The target was prefoldin subunit beta from Methanocorpusculaceae.

Its sequence: MTAPQQAAGIPPQIQQQLGMFQQIQQQLQQVSSQKMQYEMTLRETKRALEEIEAAADDSVIYSAIGSILIQKQKAAVKAELEEKVDSLELRIGSLDKQEKAMTTKAAQLQKQIQEAISGGVPAAQ

The starting minibinder: SKVIVIYQNQVTHVEMERRGDRLHLVARAKVGDRRYVMEGYRPISADPSPEEIARQVLEHVKLFVSLIWAIEAALQ

In silico complex, binder last:
């Protein structure tokens, strides 16, 4: 995507800032999408953990991996699901911090660009 | 016999019973307040190995889970 075209008089620094803003927005969309995918997986994993915890201790449990069923003990499945929950929560927390930092940077850059366009920009800079 | 199969984060309860040259399968799962059931028969050899039985169970569960997700997607 090329930078938006404006009337004559837009300094190259403003054009560069528009490109940087677009790049941050693209990266933010990727981070937000990944965070949402992990959040969905987290909900599914917690639901599975609840059902496994409610299962009888003598239940025969298989985990499907690719084309293979692997028999596992209830305690082992519970531990694996708990570890997955912990891992997903850590990844979501990291992405949340990154998302917030990038949102702040995007808002600051947008404000700087708008002020420069609205209030005039120094020539030759 | 009854087993629990976890496939793609979906817990499925499977009841199975051999009926001659076929395996009778009833799969049950819950998503939120909705309950799903899929009954079917799958072919088996006269002296099926545990691997053959597992393959037939997994194929039934894969189809079941894919149908559940298609229905859930249509409801959103």
């Amino acid at each position: 995507m090329t930078a938006p075209q404006q009337a004559a008089g837009i300094p190259p620094q403003i054009q560069q800032q528009l490109g940087m803003f677009q790049q941050i927005q693209q990266q933010l969309q990727q981070v937000s999408s990944q965070k949402m995918q992990y959040e969905m997986t987290l909900r599914e994993t917690k639901r599975a953990l609840e059902e496994i915890e409610a299962a009888a201790d003598d239940s025969v449990i298989y985990s499907a991996i690719g084309s293979i069923l692997i028999q596992k003990q209830k305690a082992a499945v519970k531990a694996e699901l708990e570890e997955k929950v912990d891992s997903l929560e850590l990844r979501i927390g990291s992405l949340d911090k990154q998302e917030k930092a990038m949102t702040t940077k995007a808002a600051q850059l947008q404000k700087q660009i708008q002020e420069a366009i609205s209030g005039g920009v120094p020539a030759a800079q | 016999s009854k087993v629990i199969v976890i496939y793609q984060n979906q817990v499925t309860h499977v009841e199975m019973e051999r009926r001659g040259d076929r395996l009778h399968l009833v799969a049950r799962a819950k998503v939120g307040d909705r309950r799903y059931v899929m009954e079917g028969y799958r072919p088996i050899s006269a002296d099926p190995s545990p691997e053959e039985i597992a393959r037939q169970v997994l194929e039934h569960v894969k189809l079941f889970v894919s149908l559940i997700w298609a229905i859930e997607a249509a409801l959103q």

Every verdict on binding here came from scoring the interface of a predicted structure, so neither structures nor outcomes were measured.

## Round 1: H13M+V57L+L58K

The swaps H13M+V57L+L58K were predicted to diminish binding severely compared with the reference, meaning the best design so far, here the starting one. On the binder's first helix, L58 had rested against target S67, I68 and L69, while H13 and V57 only grazed the target. The variant could not be placed reliably. Putting a charge against that largely greasy patch was a plausible cause, though the swaps were not tested separately. None was kept.

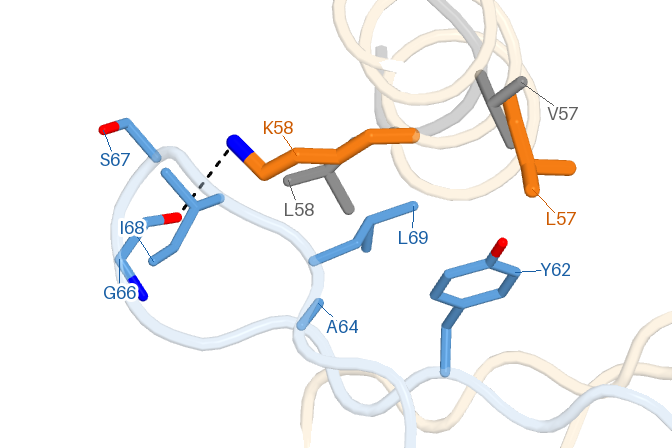
L58K and V57L near target S67, I68 and L69, with old side chains gray, new ones orange and target residues blue. Here and below, any dashes link polar atoms that lie close in one sampled model; some don't hold up in repeat predictions, and the text doesn't count them.

## Round 2: V5N+N9H+L58F

V5N+N9H+L58F was predicted to be very harmful, and was dropped. In the reference, binder V5 brushed target Y62, A64 and L69, N9 hydrogen-bonded to target K84, and L58 covered the patch around target I68. No convincing bound arrangement emerged afterwards. Added polarity at position 5, a disturbed hydrogen bond or an oversized ring at 58 could each have contributed.

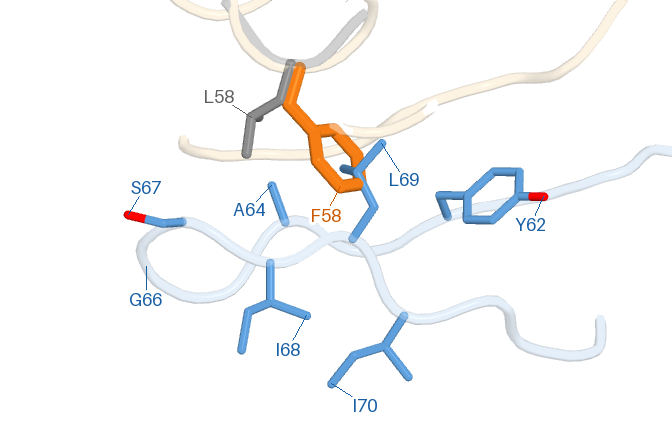
L58F, overlaid on the earlier design's pose, beside target S67, I68 and L69.

## Round 3: I4R+L58A

With I4R+L58A, predicted binding diminished sharply, so the reference stood. Binder I4, on the first strand, had made backbone hydrogen bonds with target V60 and Y62 and laid its side chain against I61. The variant's position on the target was uncertain. Both swaps removed a branched hydrophobic side chain, which may have loosened strand and helix together.

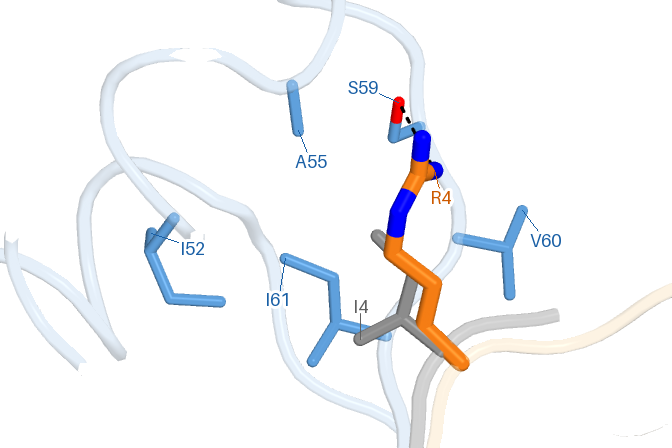
I4R among target I52, S59, V60 and I61.

## Round 4: E51A

E51A, in the binder's first helix, was predicted to be harmless, leaving binding about the same. Neither the glutamate nor the alanine made lasting contact with the target, which probably explained why losing the charge mattered so little. The swap was not adopted.

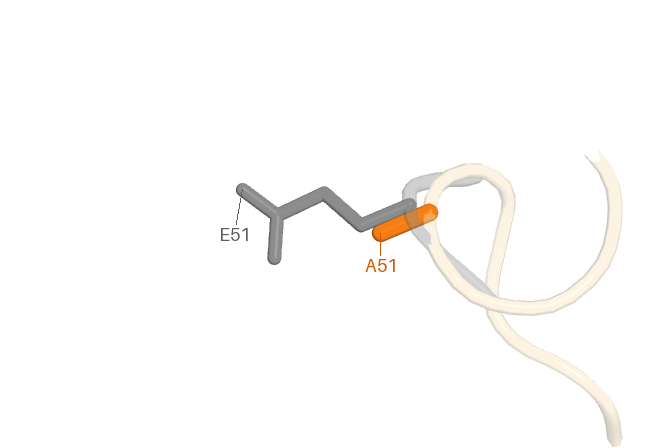
Binder swap E51A, with no target residue near enough to draw.

## Round 5: V3F

V3F was predicted to boost binding, and the variant became the reference. Valine on the binder's first strand had leaned on target V60 and Y62, and phenylalanine kept those partners. The gain presumably came from covering them better, since a broad aromatic ring can offer more surface to a valine and a tyrosine.

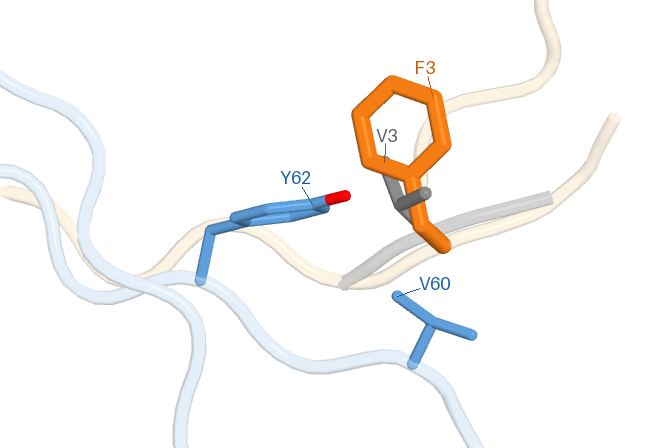
V3F against target V60 and Y62.

## Round 6: F3Y+V11A

The prediction for F3Y+V11A was strongly harmful, and both swaps were discarded. Binder F3 had lain against target V60 and Y62, while V11, on the second strand, nestled against A48, E51 and I52 of a target helix. The variant gave no trustworthy complex to inspect. Alanine may have left a hollow against the helix, or tyrosine's hydroxyl may have fitted poorly.

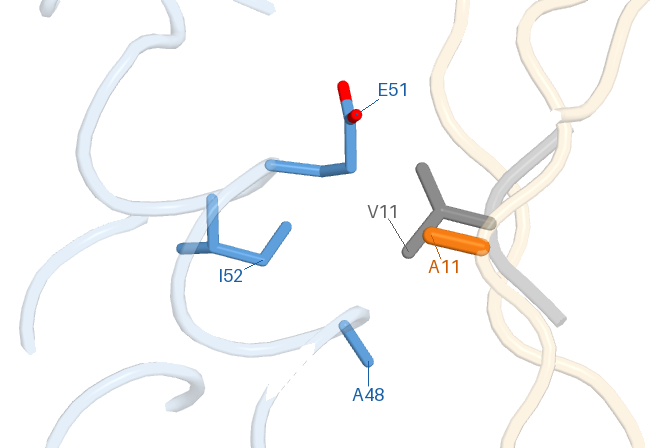
V11A facing target A48, E51 and I52.

## Round 7: I6V+T12V

I6V+T12V came out as harmless in the prediction, but offered no gain and was not kept. Shortening binder residue 6 lost its side-chain contacts with target I52 and I61, while the backbone hydrogen bonds to Y62 and A64 survived. Binder position 12 had no stable partner on the target before or after.

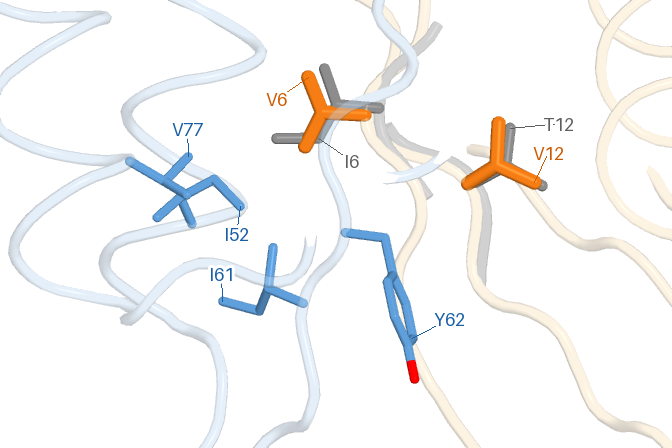
I6V and T12V, shown with target I52, I61, Y62 and V77.

## Round 8: I6V

On its own, I6V was predicted to leave binding essentially unchanged. Again the contacts with target I52 and I61 disappeared and the backbone bonds held. This suggested that strand pairing mattered more here than isoleucine's extra carbon. The reference retained I6.

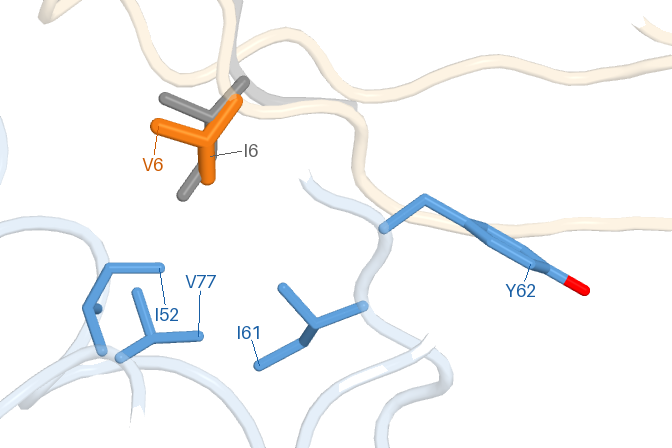
I6V beside target I52, I61, Y62 and V77.

## Round 9: A54S+W69R

A54S+W69R was predicted to be helpful, and both helix swaps entered the reference. Binder residue 54 touched target L69 as either alanine or serine. At binder position 69, a tryptophan lying against target E44 gave way to an arginine that formed a salt bridge with it. Pairing opposite charges was an appealing explanation, although neither swap was tested alone.

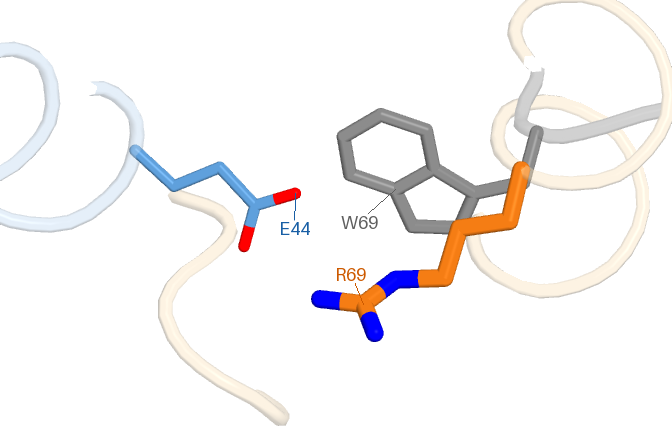
W69R next to target E44.

## Round 10: I6V+N9S+R18Q

Together, I6V+N9S+R18Q boosted predicted binding, and all three were carried forward. In the binder's loop, N9 had hydrogen-bonded to target K84. Serine preserved that bond, added one to T45, and settled against E44 and T45, perhaps because a shorter polar side chain could tuck closer to the helix.

Binder V6 kept its backbone bonds but gave up isoleucine's contacts with target I52, I61 and V77, and position 18 never steadily engaged the target. The contacts therefore pointed toward serine, without proving its share.

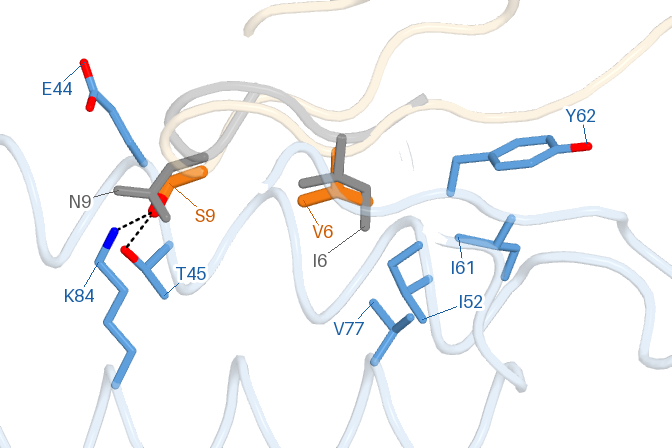
I6V and N9S with target E44, T45, I52, I61 and K84.

## Round 11: D47A

For D47A, the prediction was harmless, with no real change in binding. This binder loop position had no persistent target contact in either form. Elsewhere, binder S54 came back against target L69, to no evident benefit, and the reference was left as it was.

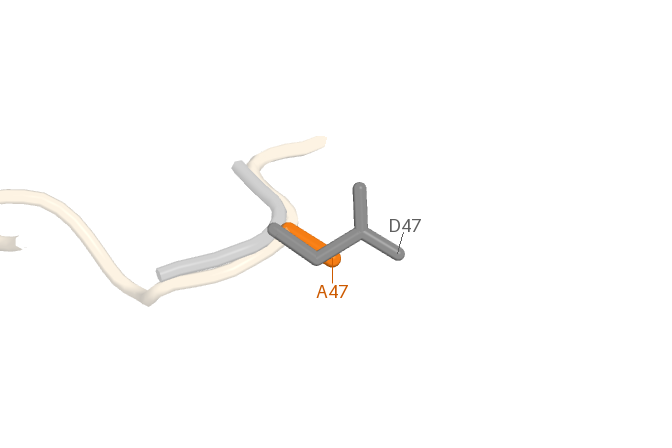
D47A, with no target residue within drawing range.

## Round 12: V5Y

The single swap V5Y was predicted to diminish binding drastically and was rejected. Binder V5 had only skimmed target Y62 and L69, yet with tyrosine the binder found no dependable placement. Lost contacts hardly explained that. More likely, the large ring had no room between binder residues 4 and 6 and the target, and disturbed the strand pairing.

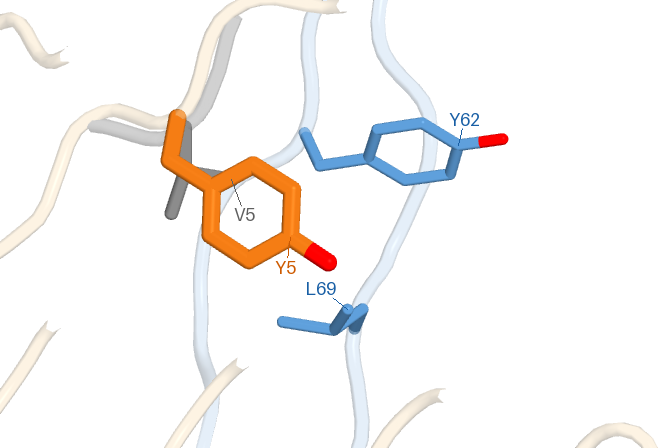
V5Y near target Y62 and L69.

## Round 13: F3M+V31T

F3M+V31T was predicted to be harmful, so the reference held. Where binder F3 had reached target V60 and Y62, methionine reached only Y62. Binder residue 31 stayed in glancing contact with target R47, and V6 picked up a contact with target I52. Poorer coverage by a slender, flexible side chain at position 3 seemed the likelier cause, though V31T could not be excluded.

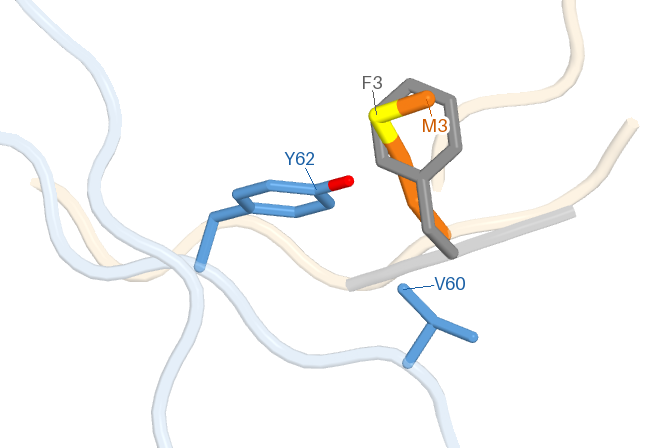
F3M beside target V60 and Y62.

## Round 14: K2R+S9H+V11T

Predicted binding was greatly diminished by K2R+S9H+V11T, and none of these survived. Histidine at binder position 9 touched target T41, E44 and K84, but lacked serine's hydrogen bonds to T45 and K84. Threonine at 11 kept target E51 while losing A48 and I52, and residue 2 still just brushed target V60. A bulkier loop residue and a more polar strand residue may both have weakened the hold on the target helix.

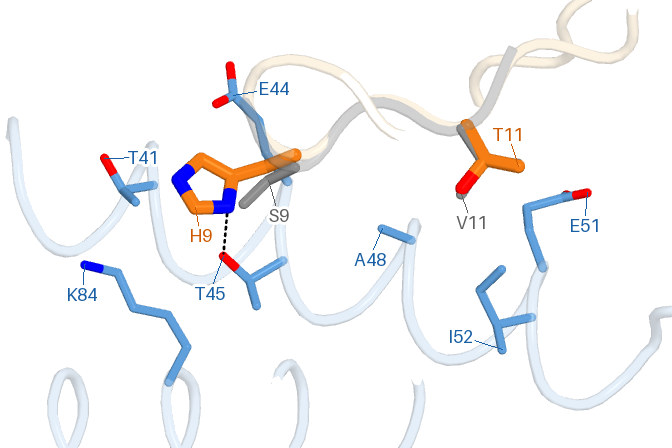
S9H and V11T among target E44, T45, A48, E51, I52 and K84.

## Round 15: I4R+R69L

I4R+R69L was predicted to be highly harmful and was set aside. Binder R4 maintained the backbone bonds and the contact with target I61, even adding a hydrogen bond to S59. Leucine at binder position 69 lost the salt bridge and scarcely reached target E44. That was the visible loss, but I4R had also featured in the poor prediction of round 3, so it remained a suspect.

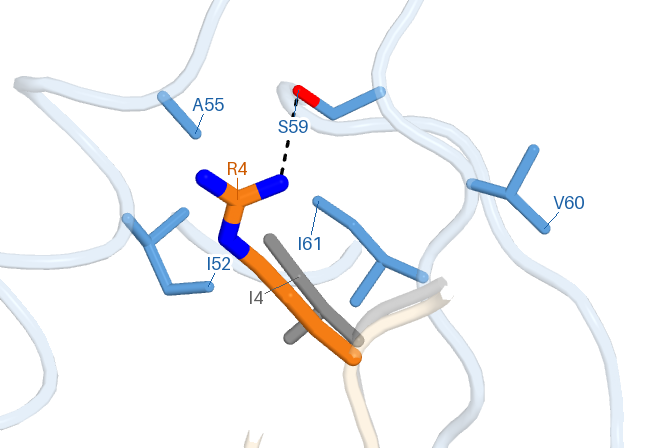
I4R alongside target S59, V60 and I61.

## Round 16: F3L+K30A

F3L+K30A was predicted to diminish binding, and was not retained. Binder L3 still met target V60 and Y62, and residue 30 remained at the fringe of target E51, so the contacts did not explain the drop. Alongside rounds 5 and 13, it suggested a preference for phenylalanine's flat ring, though K30A may have contributed.

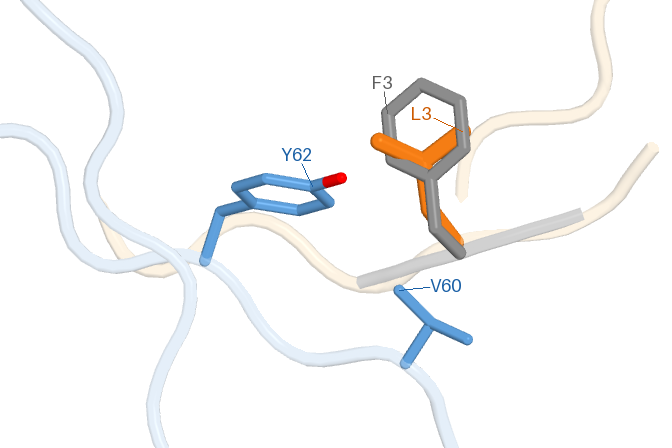
F3L against target V60 and Y62.

The best design overall carried V3F+I6V+N9S+R18Q+A54S+W69R. It was predicted to bind far better than the start, with a confidently modelled interface.

Its sequence: SKFIVVYQSQVTHVEMEQRGDRLHLVARAKVGDRRYVMEGYRPISADPSPEEISRQVLEHVKLFVSLIRAIEAALQ

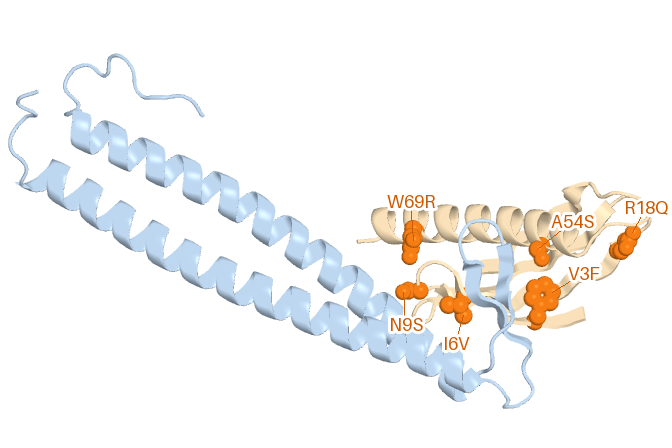
The whole final complex, with the target pale blue, the binder pale orange and side chains changed from the start as orange spheres.

So what did this target want from a binder? The predictions favored a strand paired with its own, the backbone of binder residues 4 and 6 bonding to target V60, Y62 and A64. Around that pairing they favored hydrophobic cover, with binder F3 on target V60 and Y62, I4 on I61, and Y7 on A64, while position 6 accepted isoleucine or valine. Binder V11 met the target helix at A48, E51 and I52, binder V57 met target L69, and binder L58 spanned target S67 to L69. For the polar surface, the favored designs offered a small hydrogen-bonding serine at 9 to target T45 and K84, and an arginine at 69 to target E44.

The clearest thing to avoid was a bulky tyrosine at binder position 5. With less certainty, because the swaps came in groups, the predictions also disfavored replacing F3, putting arginine at 4 or histidine at 9, making V11 smaller or more polar, changing L58, and giving up the salt bridge from R69.